Researcher: A lone asparagine sits among lysines and hydrophobic side chains on a helical face of our target, small ribosomal subunit protein bS20 from unclassified Spirochaetota. The binder is a nanobody.

The target sequence is: MANIKSQIKRNRQNEKRREKNSQIKSSIRTASKKVIQAAESKENPDQLKDLLVRLIKTVDKAAAGRVIHKKTAARKKSRLAKRVNAALQSRS

The starting nanobody, our first baseline, is: DVQLVESGGGLVQPGGSLRLSCAASESIAGILLLAWYRQGPGEQRELVAVIFPGGGVTYADSVKGRFTISRDNAKNMVYLLMSNLRPEDTAVYYCNRLHVGPWGQGTQVTVSS

Modelled complex:
């Protein structure tokens, strides 16, 4: 028979996990926004490429931790890589 | 769809060099980005280097100045030249497309005295 202490502990752990996952998803959105903004503003190509690498690392870590599905991670990387490549080609 | 096969790993002393190769089963000219990843013992797979279709490259901070990624579209090859190797570079190295595809078997690089 489960006791009240066990239920409280499980609820506390679930809340911590949900908050951590939300923070990770938020960091993906922030990294994505930085890539898009840098691509649109025609900033330094080296900085744009570095921002894409940071996004890829963030997305891969989230997929490895099952915060997002690996297909979602692959799609996000592909979309932003296409955006970055187009921005780099338009500057040449 | 495109199979990527890694090779060129081995045992090397600290400060040594290795060149990894990635052979593609089909033309890579249409592939948007190609990348090297690595996975050390007990660690998650991490991005090492990226090469864009136009030849632009970028690296993880931990390998900048020591590793060079290149591609040869005519030969359907991607390379990773590793110099000044450290024990921390010990890992299985994988070549992959950023947006799609299963991982290959990888190639083991061991940096040890």
């Amino acid at each position: 028979m489960a006791n009240i202490k066990s239920q409280i502990k499980r609820n506390r752990q679930n809340e911590k996990r949900r908050e951590k996952n939300s923070q990770i998803k938020s960091s993906i959105r922030t990294a994505s926004k930085k890539v898009i903004q840098a691509a649109e503003s025609k900033e330094n190509p080296d900085q744009l490429k570095d921002l894409l690498v940071r996004l890829i690392k963030t997305v891969d870590k989230a997929a490895a931790g099952r915060v997002i599905h690996k297909k979602t991670a692959a799609r996000k990387k592909s979309r932003l890589a296409k955006r970055v490549n187009a921005a780099l080609q338009s500057r040449s | 769809d495109v199979q990527l096969v890694e090779s060129g790993g081995g045992l090397v002393q600290p400060g040594g060099s290795l060149r990894l190769s990635c052979a593609a089963s089909e033309s890579i000219a249409g592939i948007l980005l190609l990348a090297w990843y690595r996975q050390g013992p007990g660690e998650q797979r991490e991005l090492v280097a990226v090469i864009f279709p136009g030849g632009g490259v970028t690296y993880a901070d931990s390998v900048k100045g020591r590793f060079t990624i290149s591609r040869d579209n005519a030969k359907n090859m991607v390379y990773l030249l590793m110099s000044n190797l450290r024990p921390e570079d010990t890992a299985v190295y994988y070549c992959n497309r950023l947006h799609v595809g299963p991982w290959g078997q990888g190639t083991q690089v061991t940096v040890s005295s």

Modeller: All structures and outcomes here are computed predictions, not assay measurements. Numbering runs sequentially along each chain, not by an antibody scheme.

Researcher: What does P53R/T58A/L98I do to the nanobody? In CDR2, P53 grazes target N85, while T58 hydrogen-bonds to target D50 and rests on V53. In CDR3, L98 meets target I56 and makes a backbone hydrogen bond to K77.

Modeller: It is predicted to boost binding greatly and becomes the baseline. R53 still only grazes N85, A58 trades its contacts for target K49, and I98 adds packing against K77. Binder E46 gains a salt bridge to target K57, and binder F52 reaches N85. The fit may be closer overall, but no single substitution can take the credit.

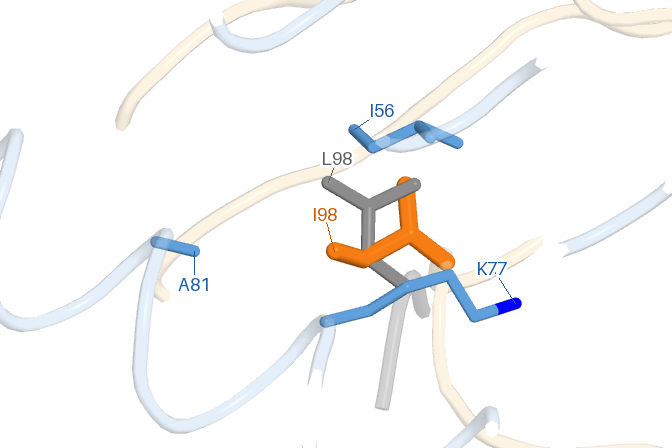
L98I beside target I56, K77 and A81, with the old side chain gray, the new one orange and target residues blue. In every panel, a dashed line is a polar contact in that particular model; the description keeps to bonds found in a majority of the models.

Researcher: What about V57T, at a CDR2 valine that brushes target K49?

Modeller: Predicted binding is about the same, so valine stays. Threonine is similar in shape and equally peripheral, which probably leaves its hydroxyl little to do.

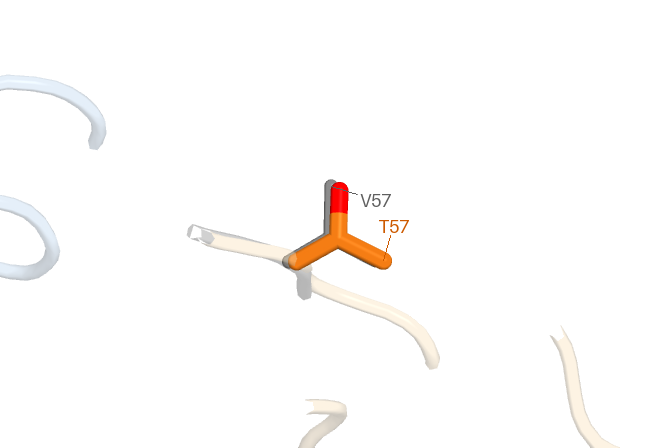
V57T, with no target residue close enough to draw.

Researcher: And G56E? This CDR2 glycine also lightly touches target K49.

Modeller: The design is more likely to bind, by the model, and becomes the baseline. E56 lies against target L88. Binder V57 gains a backbone hydrogen bond to K49 and binder Y37 presses on target D60, though binder F52 leaves K49. Having a side chain that reaches L88 plausibly helps.

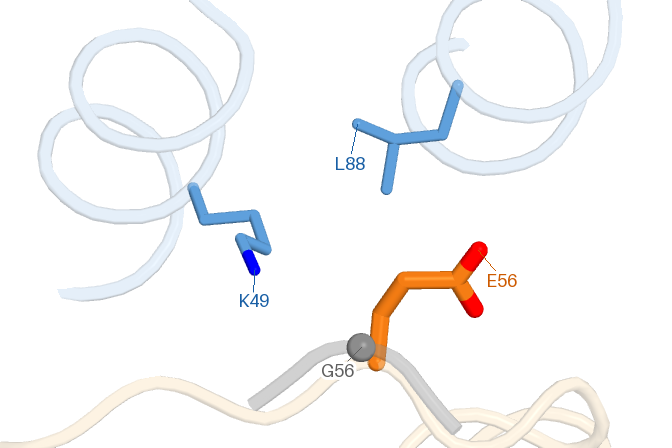
G56E beside target K49 and L88.

Researcher: How does A29S fare, at a CDR1 position with no steady target contact?

Modeller: It leaves predicted binding essentially unchanged and is not kept. Serine finds no partner either, probably because it lies outside the interface. Binder Y37 loses its packing against target D60 at no evident cost.

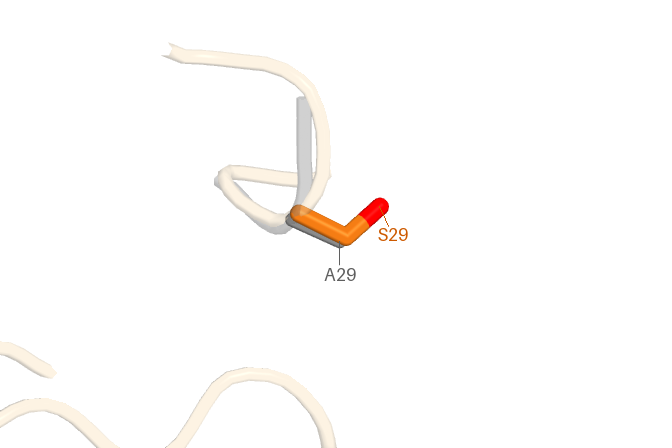
A29S, with no target residue near enough to show.

Researcher: Consider L32V/V50I/F52W. L32 in CDR1 covers target A81, K82 and N85. In CDR2, V50 skims target V53 and I56, and F52 sits against target L52, V84, N85 and L88.

Modeller: Together they are predicted to diminish binding, so the baseline stands. V32 holds only N85, I50 remains marginal, and W52 adds target K49 to the ring's contacts. Binder Y37 loses packing against target D60. Valine may be too short or tryptophan too bulky; this design cannot separate them.

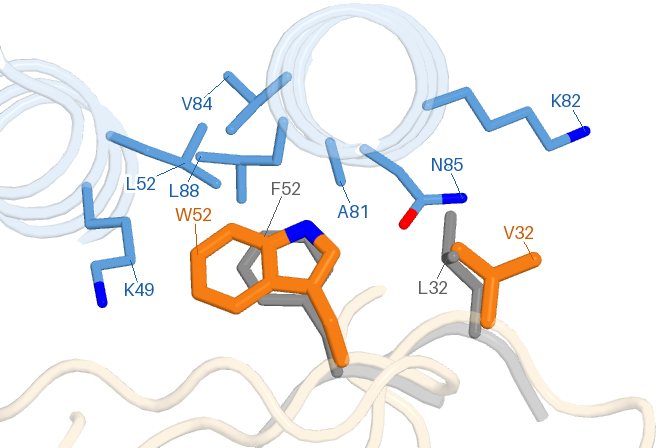
F52W and L32V among target K49, L52, A81, K82, V84, N85 and L88.

Researcher: What happens with H99D, where the CDR3 histidine just reaches target K77?

Modeller: The design is about as likely to bind, by the model, and histidine stays. D99 contacts target S78 and hydrogen-bonds to it. That bond may only repay the cost of taking water away from the carboxylate.

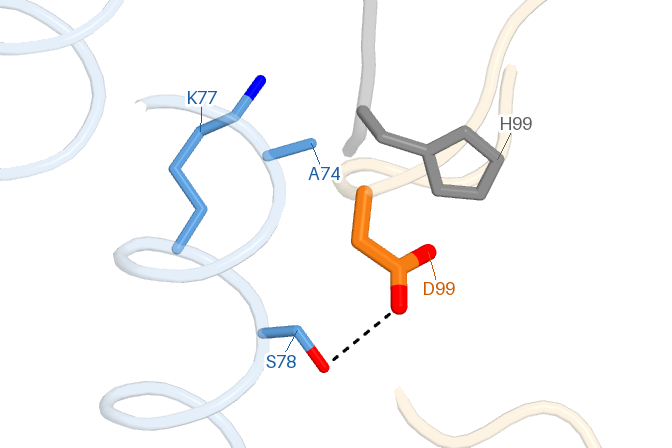
H99D near target A74, K77 and S78.

Researcher: And E56Q, replacing the glutamate that lies on target L88?

Modeller: Predicted binding hardly moves, and glutamate stays. Glutamine keeps the L88 contact, suggesting that reach matters more than charge on this baseline.

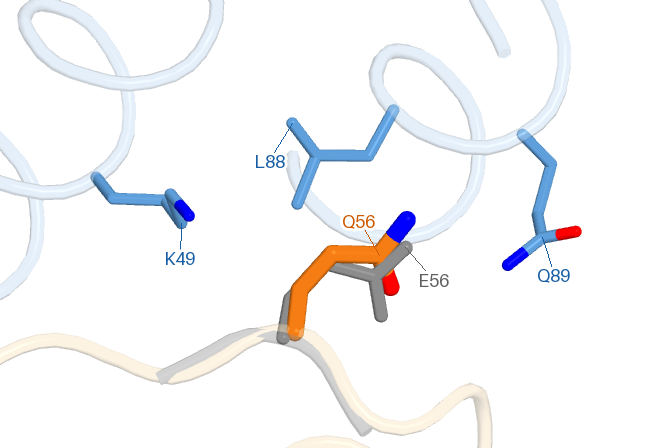
E56Q beside target K49, L88 and Q89.

Researcher: How about L32D/V57Y/V100Q? L32 covers target A81, K82 and N85, the V57 backbone bonds to target K49, and V100 in CDR3 has no steady partner.

Modeller: This design is less likely to bind, by the model, and is dropped. D32 retains only K82, Y57 keeps the backbone bond, and Q100 stays free. Binder L33 and F52 pick up A81 and K49 respectively, but binder E46 loses its bridge to target K57. A short, charged aspartate may cover leucine's patch poorly, though its effect is not isolated.

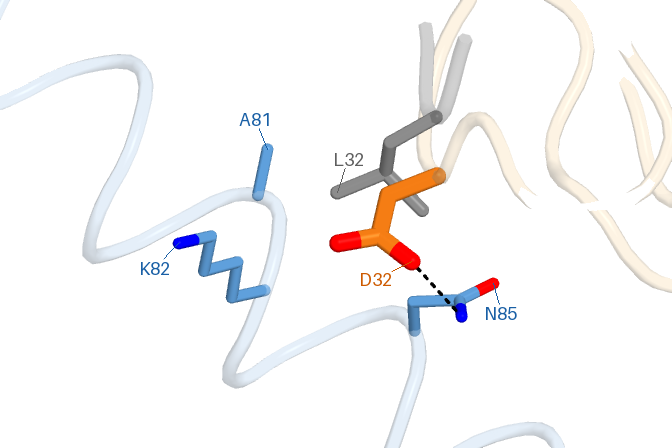
L32D beside target A81, K82 and N85.

Researcher: What does F52Y do? The phenylalanine contacts target L52, V84, N85 and L88.

Modeller: It is predicted to diminish binding sharply, so phenylalanine stays. Tyrosine keeps the same partners. Binder I98 and H99 gain packing against target I56 and S78 respectively, while binder Y37 loses it against target D60. These contacts do not explain so large a drop.

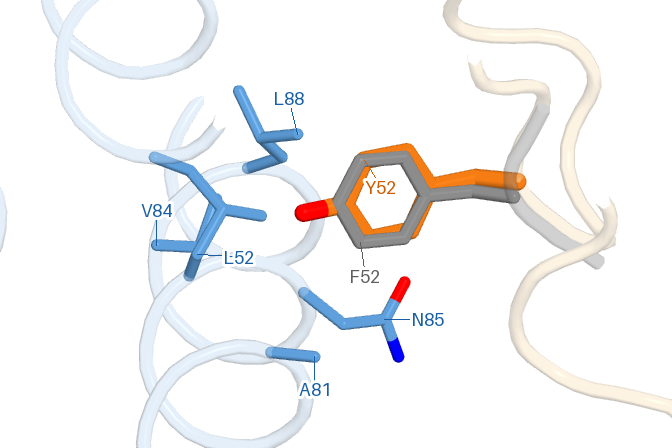
F52Y among target L52, A81, V84, N85 and L88.

Researcher: And Y59M, at a CDR2 tyrosine that grazes target V53?

Modeller: The model finds binding about equally likely, and the baseline holds. Methionine touches V53 just as lightly, so neither side chain seems to contribute much.

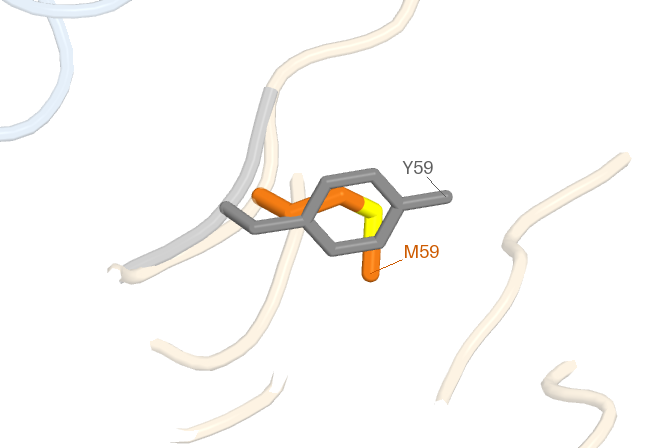
Y59M, with no target residue close enough to draw.

Researcher: Take E56V/Y59G/H99N. E56 rests on target L88, while Y59 and H99 brush target V53 and K77 respectively.

Modeller: The combination is predicted to diminish binding and is set aside. V56 meets target K49 and L88, G59 still skims V53, and N99 hydrogen-bonds to target D60. Binder F52, however, loses L88. That loss, or a looser backbone at the glycine, may outweigh the gains.

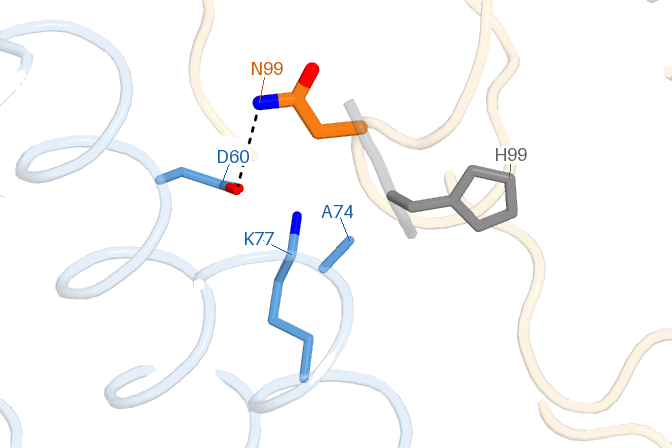
H99N near target D60, A74 and K77.

Researcher: What of V57A/H99D/V100G? V57 bonds through its backbone to target K49, H99 brushes target K77, and V100 has no lasting contact.

Modeller: By the model, this design is more likely to bind, and it becomes the baseline. A57 keeps the backbone bond, D99 lightly touches target A74 and S78, and G100 remains free. Binder Y37 loses packing against target D60. The contacts offer no clear explanation; since H99D alone is neutral, the other substitutions or the combination probably matter.

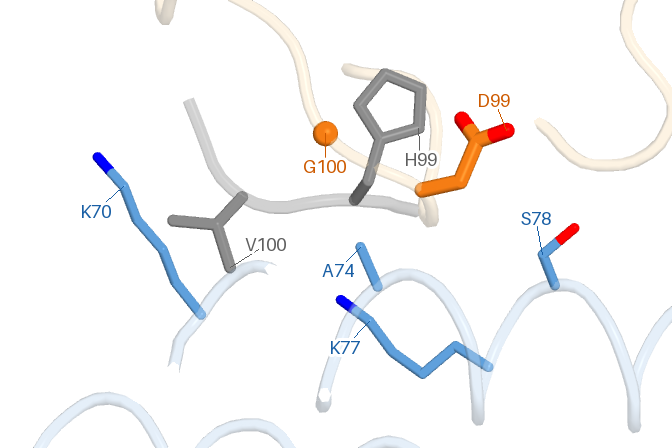
H99D and V100G near target K70, A74, K77 and S78.

Researcher: How does F52G/E56Q/A57D fare? F52 now spans target L52, A81, V84, N85 and L88. E56 touches L88 and forms a salt bridge with target K49, which also bonds to the A57 backbone.

Modeller: The design is far less likely to bind, by the model, and is discarded. G52 has no steady contact, Q56 keeps L88, and D57 takes over the K49 bridge. Binder I98 shifts its packing from target K77 to I56. Removing the ring from that largely hydrophobic patch is the likeliest cause, though not an isolated one.

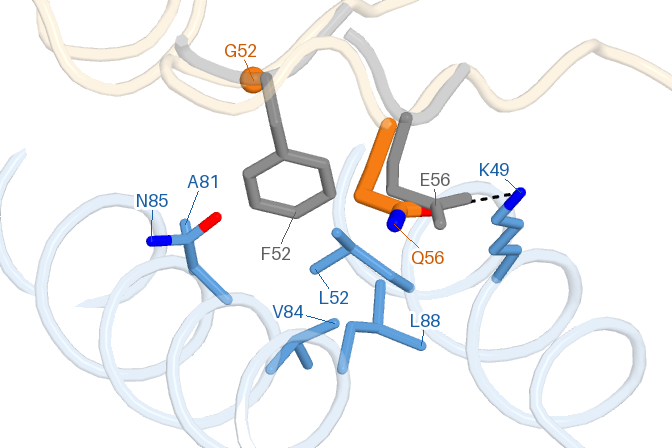
F52G and E56Q among target K49, L52, A81, V84, N85 and L88.

Researcher: And F52Y/E56D/D99E? F52 fills that same patch, E56 meets target K49 and L88, and D99 skims target A74 and S78.

Modeller: Predicted binding stays level, so the baseline remains. Y52 keeps the ring's contacts and hydrogen-bonds to the backbone of target A81. D56 preserves the bridge and the L88 contact, and E99 settles against S78. Binder Y37 loses its hydrogen bond to target D60, so gains and losses may cancel.

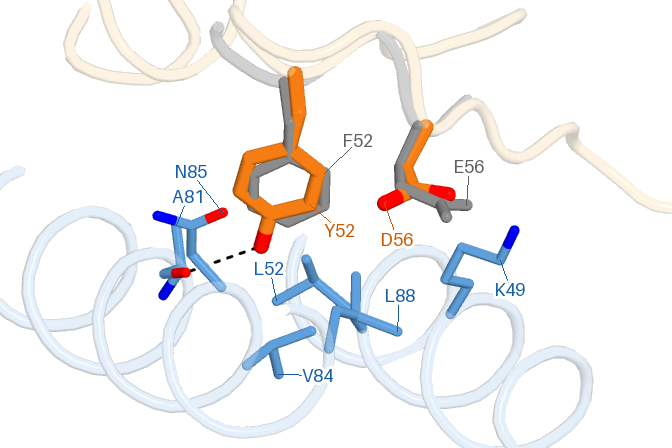
F52Y and E56D among target K49, L52, A81, V84, N85 and L88.

Researcher: What comes of F52L/A58I/D99S? F52 occupies its patch, A58 rests on target K49, and D99 grazes target A74 and S78.

Modeller: It is predicted to diminish binding greatly and is not kept. The new leucine holds only target N85, I58 adds target V53, and S99 brushes A74. The binder loses the E46 bridge to target K57 and the A57 bond to K49, and its D61 nears the like-charged target D50. A smaller anchor and a bulkier residue 58 may shift the binder, despite a new backbone bond from its G54 to N85.

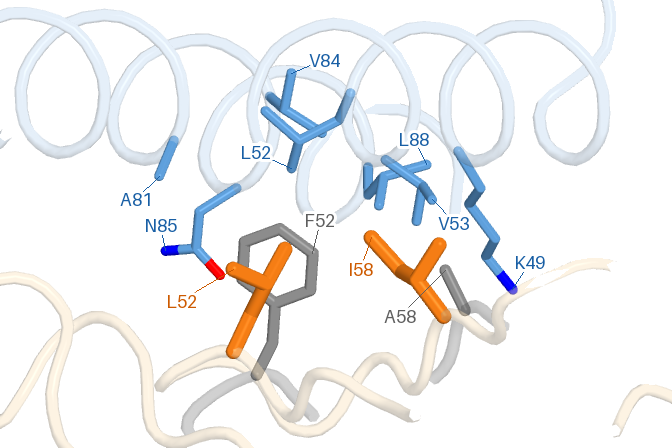
F52L and A58I among target K49, L52, V53, A81, V84, N85 and L88.

Researcher: What about F52Y alone on this baseline, where the ring contacts target L52, A81, V84, N85 and L88?

Modeller: Here it makes little difference to predicted binding, and phenylalanine stays. Tyrosine keeps those partners and hydrogen-bonds to the A81 backbone. That bond is absent on the earlier baseline where F52Y does badly, so the hydroxyl may be tolerated only when it finds a partner.

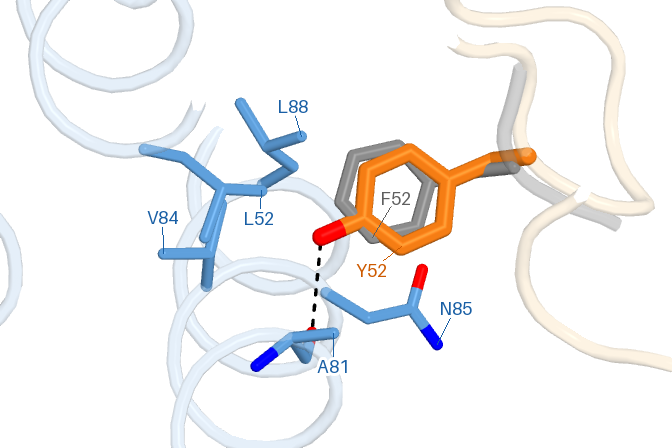
F52Y beside target L52, A81, V84, N85 and L88.

Researcher: Consider L33F/A57V/A58G. L33 in CDR1 lightly touches target L52, I56 and A81, while A57 bonds to target K49 and A58 leans on it.

Modeller: Binding becomes less likely, by the model, so the baseline holds. F33 spreads over target A81, K82 and N85, while binder L32 loses A81 and N85 and binder F52 loses A81. V57 lacks the backbone bond, and G58 only grazes target V53. The new ring may crowd its neighbours, and the looser hold on K49 may also cost something.

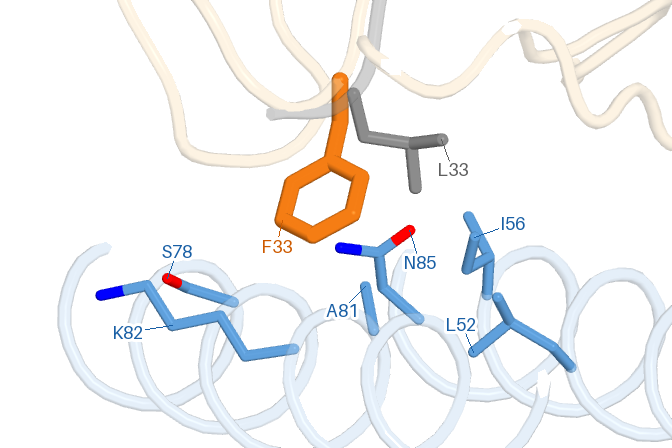
L33F among target L52, I56, S78, A81, K82 and N85.

Researcher: And L32Y, replacing the leucine on target A81, K82 and N85?

Modeller: That substitution is predicted to diminish binding, and leucine stays. Tyrosine keeps K82 and N85 but cedes A81 to binder L33, and binder E46 loses its bridge to target K57. Valine and aspartate also miss A81, suggesting that leucine's shape suits this spot.

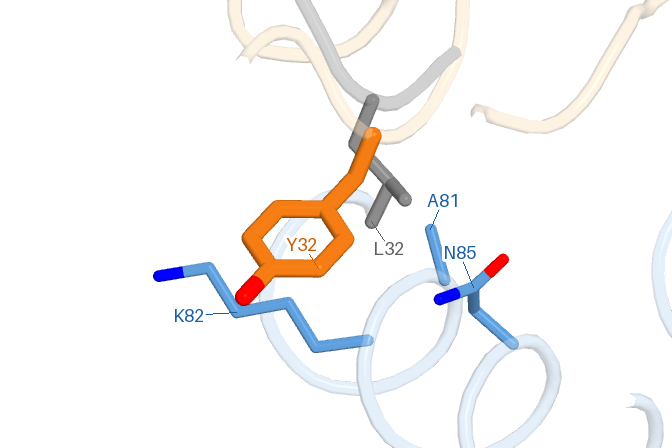
L32Y beside target A81, K82 and N85.

Researcher: What does F52N do, at the ring spanning target L52, A81, V84, N85 and L88?

Modeller: The model makes this design much less likely to bind, and it is dropped. Asparagine hydrogen-bonds to N85 but gives up the ring's packing, and binder D61 approaches target D50. A polar bond apparently cannot replace broad hydrophobic cover.

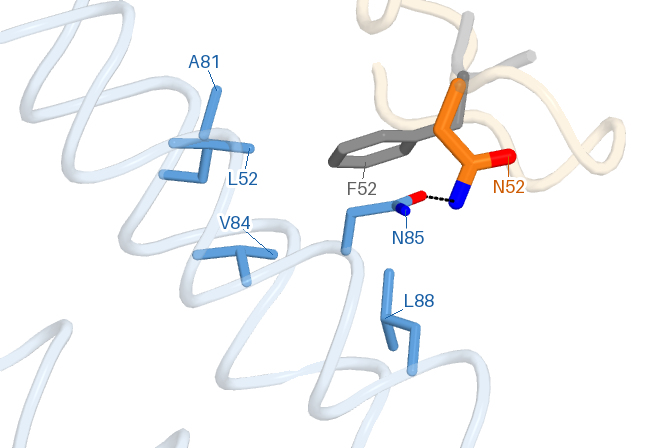
F52N among target L52, A81, V84, N85 and L88.

Researcher: Which design comes out best overall?

Modeller: The one carrying P53R/G56E/V57A/T58A/L98I/H99D/V100G. By the model, it is far more likely to bind than the start, and its interface is predicted with confidence.

Its sequence is: DVQLVESGGGLVQPGGSLRLSCAASESIAGILLLAWYRQGPGEQRELVAVIFRGGEAAYADSVKGRFTISRDNAKNMVYLLMSNLRPEDTAVYYCNRIDGGPWGQGTQVTVSS

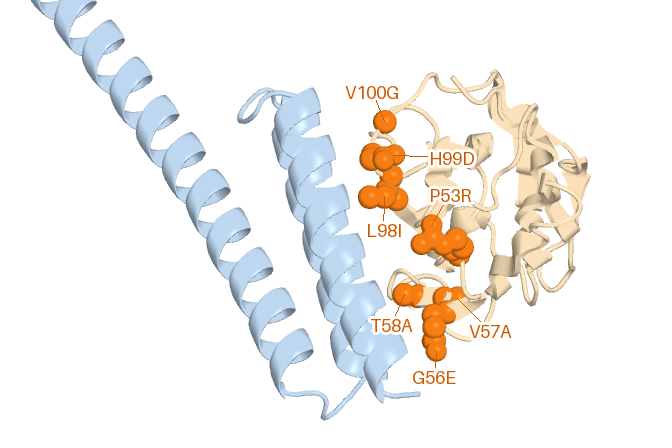
The whole final complex, with the target pale blue, the binder pale orange and side chains that differ from the start as orange spheres.

Researcher: So what does this target want from a binder?

Modeller: The predictions favor phenylalanine at binder position 52, covering target L52, A81, V84, N85 and L88, with leucine at binder 32 over A81, K82 and N85. Tyrosine at 52 is at best neutral, depending on its surroundings.

They also favor a side chain at binder 56 that reaches L88, such as glutamate, which can pair with target K49 too. Alanines at binder 57 and 58 suffice to hold that lysine through a backbone bond and packing, while binder I98 engages target K77. In the framework, binder Y37 hydrogen-bonds to target D60, binder L47 covers target V53, I56 and K57, and binder E46 and K64 form salt bridges with target K57 and D50, though no design varies these positions.

The predictions disfavor small or nonaromatic residues at binder 52, replacing L32 and, less certainly, extra bulk at 33 or 58. They favor preserving the hydrophobic core of the interface over adding hydrogen bonds at its edge.